Target, an OmpH family outer membrane protein from Catalimonadaceae: MKRNVLILISAFTLFVGAQAQAQQQKFGFVSTEYVLGQMPEAKSIQSELQAYSRQLQNKIQATVQGFQTQVDAYQKGAATMTEEARTSKEQELQELQQQIQQDQQEAQVNLQRKEAELLQPALDKIQKAIDAVAKENSYTHIFSLDVAGNPILLYVQNEDEADISDLVLKNMGITPTEASGSGSNE

Starting nanobody, numbered sequentially along its chain: QVQLQESGGGLVQAGGSLRLSCTTSGFTLGVRRMSWFRQAPGEEREFVGEIRNNDYPTMYADSVKGRFTISRDNAKNTFYLQMNSLKTEDTAVYYCARSLGLLGYSDPAFYGPWGQGTQVTVSS

All structures and binding outcomes here are predicted rather than measured.

## Mutant 1

Problem: The starting nanobody is the first reference. What follows from mutating its CDR3 residue Tyr105 to His?

Solution: The mutant is predicted to bind more weakly. Tyr105 lies against target Gln46, Leu49 and Glu115 and hydrogen bonds to that glutamate. The mutant cannot be placed reliably, but the shorter histidine probably struggles to supply both the packing and the bond.

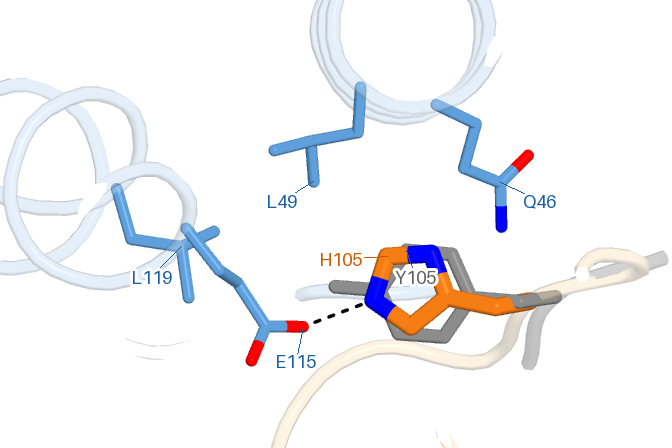
Tyr105 to His, with the old side chain gray, the new one orange, and target Gln46, Leu49, Glu115 and Leu119 blue. Each close-up shows one of several predicted models, with close polar atoms joined by dashes; a bond that most other predictions lack is treated as absent in the text.

## Mutant 2

Problem: How does Asp107 to Gln, also in CDR3, fare?

Solution: The calculation disfavors it. Asp107 hydrogen bonds to target Ser53, on a helix. Glutamine is longer and uncharged, and either difference might matter, but the mutant's modelled position is too uncertain to tell.

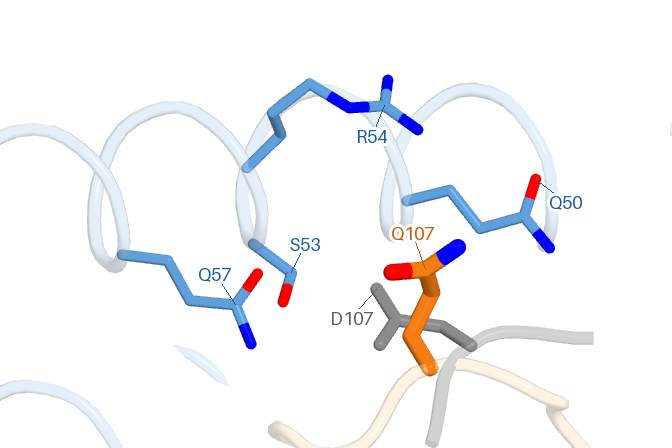
Asp107 to Gln, beside target Gln50, Ser53, Arg54 and Gln57.

## Mutant 3

Problem: What happens when CDR3 takes Gly104 to Arg and Ala109 to Tyr together?

Solution: The predicted effect is strongly positive, and this mutant becomes the reference. Both positions keep their backbone hydrogen bonds, 104 to target Gln46 and 109 to target Gln108. Tyr109 adds packing against target Gln57, Ile60, Ala107 and Leu111, a helical surface beyond alanine's reach. The nanobody also shifts, rearranging its CDR1 contacts. The aromatic ring plausibly contributes, but neither mutation is tested alone, so the credit belongs to the pair.

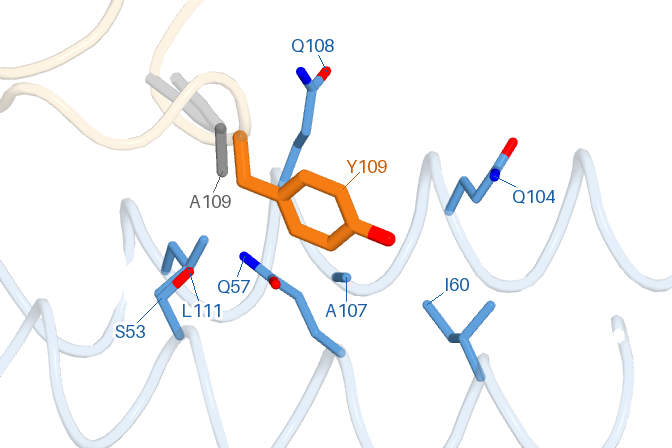
Ala109 to Tyr, among target residues including Gln57, Ile60, Ala107, Gln108 and Leu111.

## Mutant 4

Problem: What does Leu103 to Ile in CDR3 do to the new reference?

Solution: It is predicted to destabilize the complex severely. Leu103 nestles among target Leu36, Ala42, Ile45, Gln46 and Leu119, with its backbone bonded to target Glu115. No dependable arrangement emerges for the mutant. Isoleucine is similarly hydrophobic but branches nearer the backbone, which suggests that this patch selects for shape.

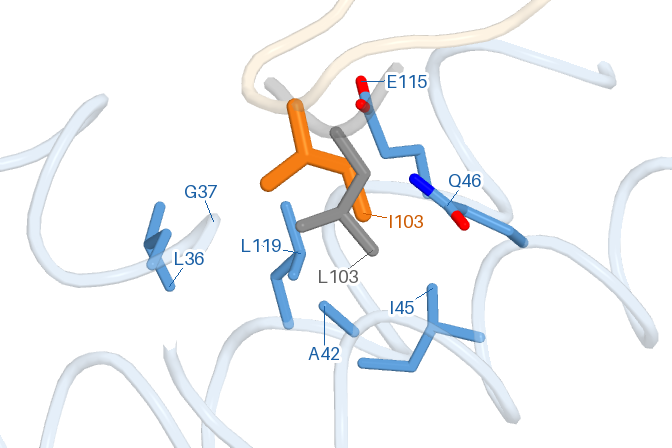
Leu103 to Ile, with target Leu36, Ala42, Ile45, Gln46 and Leu119.

## Mutant 5

Problem: How does the complex respond to Gly101 to Leu in CDR3?

Solution: The mutant is predicted to bind more tightly and takes over as the reference. Glycine only grazes target Glu115, whereas leucine rests against both Gln112 and Glu115. Covering the carbon stems of these polar side chains may outweigh the contacts lost elsewhere, including hydrogen bonds from binder Arg32 and Tyr111.

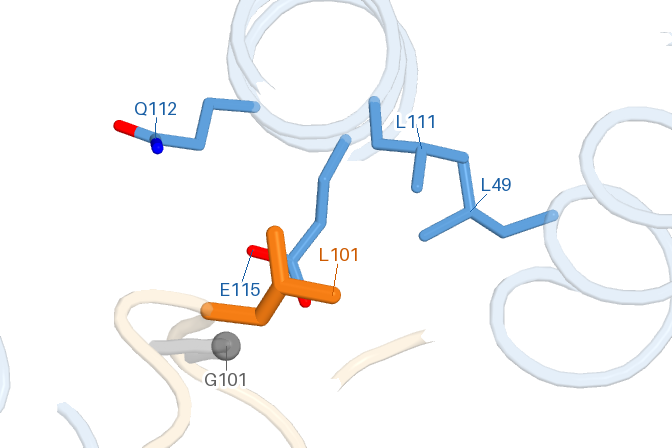
Gly101 to Leu, near target Leu49, Leu111, Gln112 and Glu115.

## Mutant 6

Problem: With three CDR3 mutations now carried forward, what is the effect of Asp107 to Gln in that loop?

Solution: The calculation strongly disfavors it, and again yields no trustworthy placement. In this reference Asp107 merely brushes target Gln57, so losing the earlier bond to target Ser53 cannot explain both results. Aspartate might support the loop's shape or charge balance, but the contacts leave the cause open.

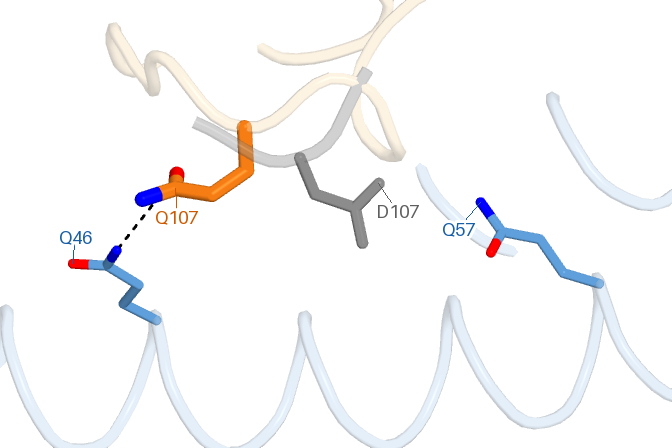
Asp107 to Gln, with target Gln46 and Gln57.

## Mutant 7

Problem: In CDR2, what comes of Tyr56 to Arg?

Solution: Much weaker binding is predicted. Tyr56 leans on target Glu33 and Tyr34. Arginine keeps the Tyr34 contact and forms a salt bridge with target Asp163, but the nanobody moves and its Asn53 leaves target Leu145. The new charge pair apparently cannot replace the fit of a flat ring against this helix.

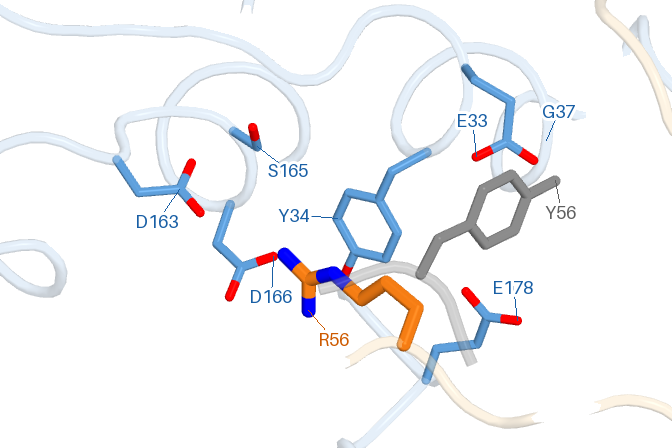
Tyr56 to Arg, near target residues including Glu33, Tyr34 and Asp163.

## Mutant 8

Problem: How does Arg32 to Lys in CDR1 compare with the reference?

Solution: Its predicted effect is negative. Arg32 sits against target Pro151, while lysine only skims target Ala148 and Gly149. In the shifted complex, binder Asn54 replaces Asn53 as the hydrogen bond partner of target Asp146. Since the positive charge is retained, arginine's reach and broad, flat tip may be what matter.

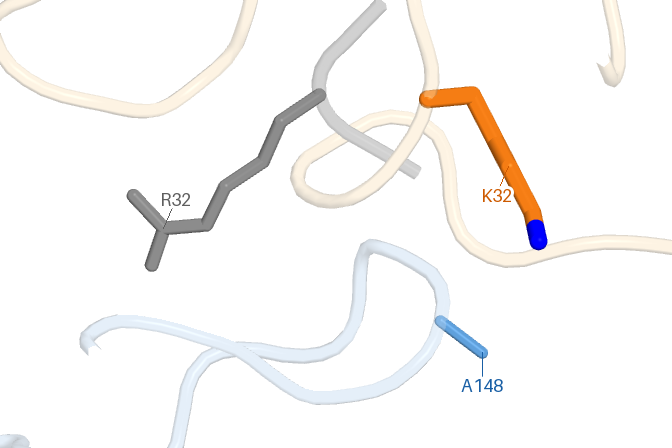
Arg32 to Lys near target Ala148, with the old binder superimposed on the new pose.

## Mutant 9

Problem: What results from Leu100 to Thr in CDR3?

Solution: The mutation is predicted to destabilize the complex. Leu100 makes only glancing contact with target Gln112 and Ala148, and the smaller, polar threonine gains a hydrogen bond to Gln112. Meanwhile the nanobody shifts, and its Asn53 parts from target Leu145 and Asp146. An exposed hydrogen bond may earn little in competition with water, though the contacts do not clearly explain the decline.

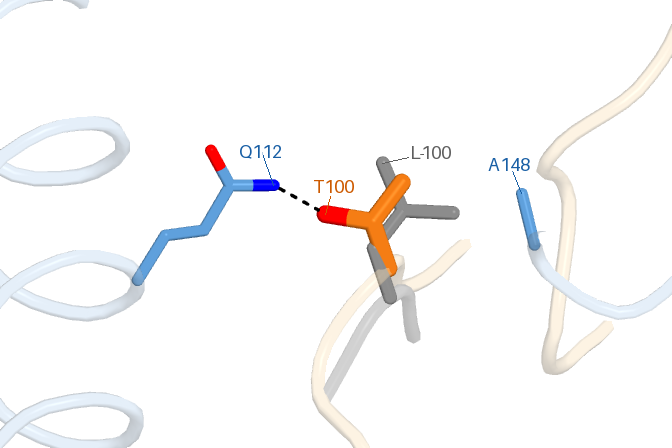
Leu100 to Thr, beside target Gln112 and Ala148.

## Mutant 10

Problem: What is the effect of Asp55 to His in CDR2?

Solution: The mutant is predicted to bind far more weakly. Asp55 lies near target Asp163, another negative charge. Histidine removes that pairing, contacts target Leu145 and hydrogen bonds to the backbone of target Leu153, none of which explains a penalty. The cost may lie in the accompanying shift, in which binder Asn53, Tyr56 and Pro57 each lose a contact, although others form.

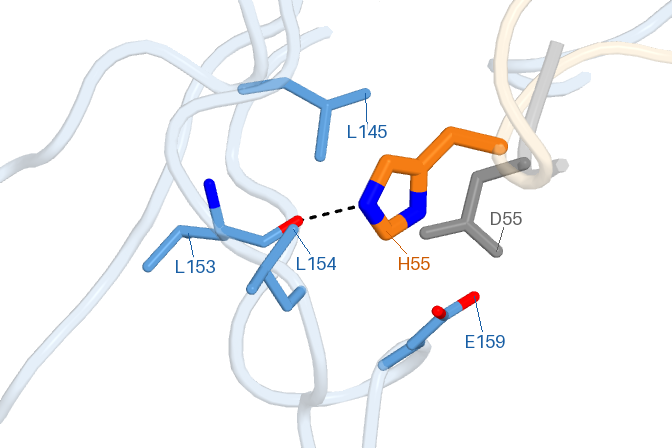
Asp55 to His near target Leu145, Leu153, Leu154 and Glu159, with the old binder overlaid on the new pose.

## Mutant 11

Problem: How does Pro57 to Lys in CDR2 turn out?

Solution: The predicted effect is about neutral, and the reference stays. Proline's packing against target Tyr34 and Ala179 gives way to a faint lysine contact with target Ser182. As the nanobody resettles, its Arg52 and Asn53 lose contacts, while its Arg32 gains a salt bridge to target Asp146. Gains in CDR1 may offset losses in CDR2.

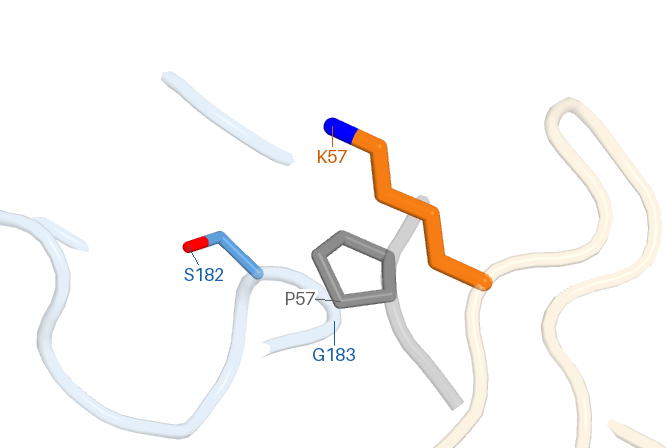
Pro57 to Lys near target Ser182 and Gly183, with the old binder aligned to the new pose.

## Mutant 12

Problem: What follows from combining Arg32 to Met in CDR1 with Thr58 to Tyr in CDR2?

Solution: The pair is heavily disfavored by the calculation. Uncharged methionine gives up arginine's packing with target Pro151 and scarcely reaches target Gly149 and Asn150. Thr58 lightly touches target Asn185, while the bulkier tyrosine finds no lasting partner. The nanobody also shifts, and the penalty cannot be assigned to either mutation alone.

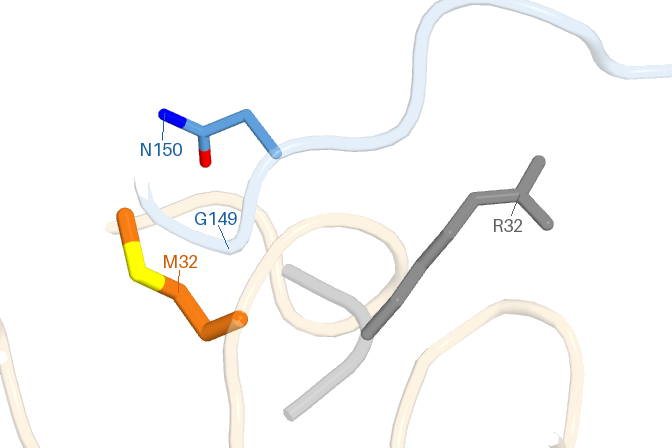
Arg32 to Met near target Gly149 and Asn150, with the old binder superimposed on the new pose.

## Mutant 13

Problem: How do Asn54 to Ser in CDR2 and Leu100 to Phe in CDR3 fare together?

Solution: Their predicted effect is strongly negative. Neither residue at binder position 54 engages the target consistently. Phenylalanine spreads over target Gln108, Leu111 and Gln112 and adds a backbone bond to Gln112, but binder Leu102 and Leu103 lose contact with target Leu36 and Ala42, respectively. The ring may pull its neighbors out of place, although the serine could also be responsible.

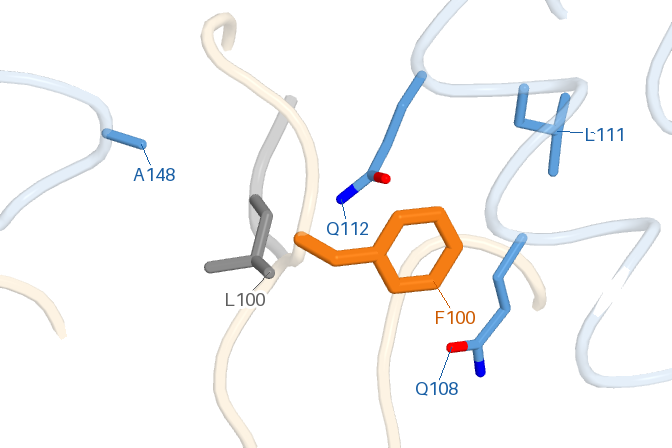
Leu100 to Phe, with target Gln108, Leu111, Gln112 and Ala148.

## Mutant 14

Problem: What about Pro57 to Asn in CDR2 with Leu100 to Lys in CDR3?

Solution: Predicted binding is essentially unchanged, so neither mutation is kept. Asn57 loses proline's contacts with target Tyr34 and Ala179, while the long Lys100 side chain lies against target Gln112. The complex rearranges much as in mutant 11, with binder Arg32 pairing with target Asp146, perhaps again compensating for lost CDR2 contacts.

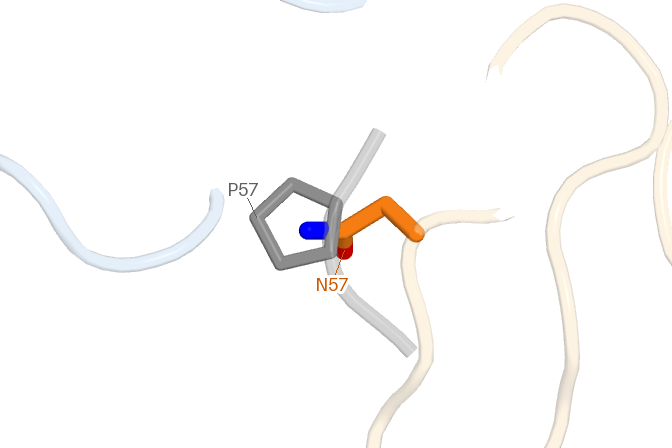
Pro57 to Asn, with the old binder overlaid on the new pose and no target residue near enough to draw.

## Mutant 15

Problem: In CDR1, what does Leu29 to Phe do?

Solution: It is predicted to stabilize the complex, and the mutant becomes the reference. Leu29 has no consistent target partner, whereas the larger phenylalanine reaches target Leu154. Binder Asn54 also gains contact with target Leu145, while binder Pro57 loses target Ala179. Pairing an aromatic ring with a hydrophobic loop residue probably accounts for the gain.

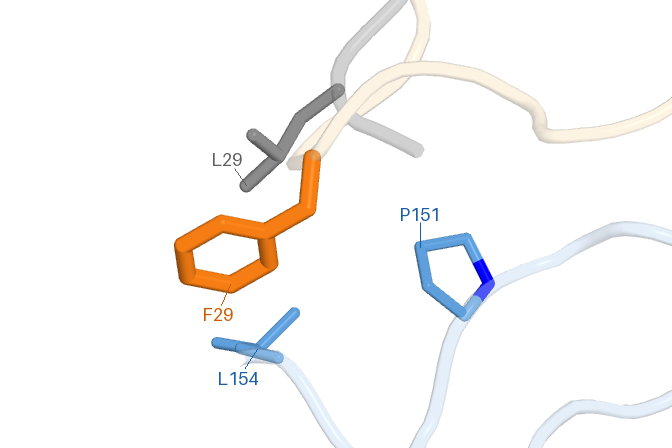
Leu29 to Phe, beside target Pro151 and Leu154.

## Mutant 16

Problem: How does this reference respond to Leu103 to Lys in CDR3?

Solution: The mutant is predicted to bind much more weakly. Leu103 occupies the largely nonpolar patch around target Leu36, Ala42, Ile45 and Leu119, and the lysine version cannot be positioned with confidence. Burying a charge there is probably costly, and the isoleucine result suggests that losing leucine's shape matters too.

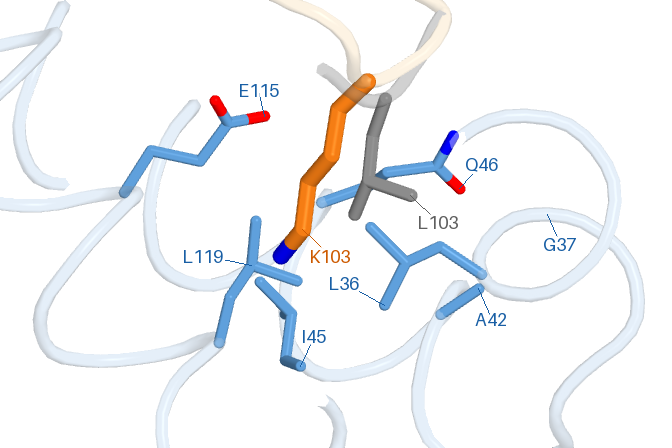
Leu103 to Lys near target Leu36, Ala42, Ile45 and Leu119, with the mutant laid onto the reference's pose.

## What the predictions favor

The best design overall is mutant 15, which the calculation favors greatly over the start. It carries Leu29 to Phe, Gly101 to Leu, Gly104 to Arg and Ala109 to Tyr.

Its sequence: QVQLQESGGGLVQAGGSLRLSCTTSGFTFGVRRMSWFRQAPGEEREFVGEIRNNDYPTMYADSVKGRFTISRDNAKNTFYLQMNSLKTEDTAVYYCARSLLLLRYSDPYFYGPWGQGTQVTVSS

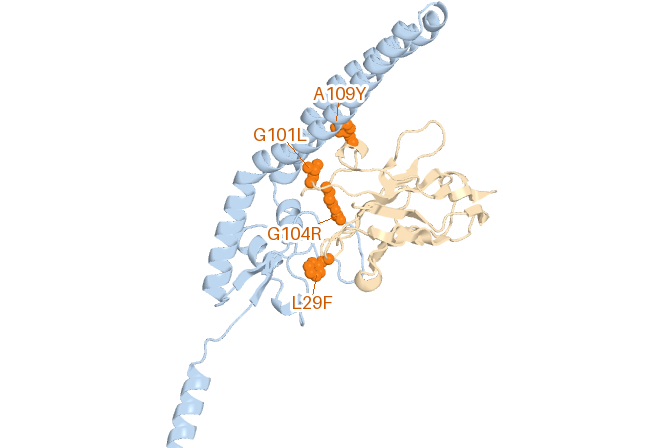
The final complex, with the target pale blue, the binder pale orange and side chains that differ from the start as orange spheres.

In this confidently modelled interface, CDR3 lays hydrophobic and aromatic side chains across the target's helices. Binder Leu102 and Leu103 cover target Leu36 and Leu119 and bond through their backbones to target Glu115, while binder Tyr105 and Phe110 meet target Leu49. The predictions favor leucine at binder positions 101 and 103, tyrosine at 105, aspartate at 107, and Arg104 with Tyr109 as a pair.

On the target's loops, they favor an aromatic ring at binder position 29 and arginine at 32. Binder Tyr56 supplies a ring against target Glu33 and Tyr34, and binder Arg33 and Arg52 form salt bridges with that glutamate. Binder position 57 appears tolerant.

The calculations argue against isoleucine or lysine at binder position 103, histidine at 55 or 105, glutamine at 107, arginine at 56, lysine at 32 and threonine at 100. They tend to favor added packing that preserves the CDR3 core, whereas a new hydrogen bond or salt bridge is no guarantee of tighter predicted binding.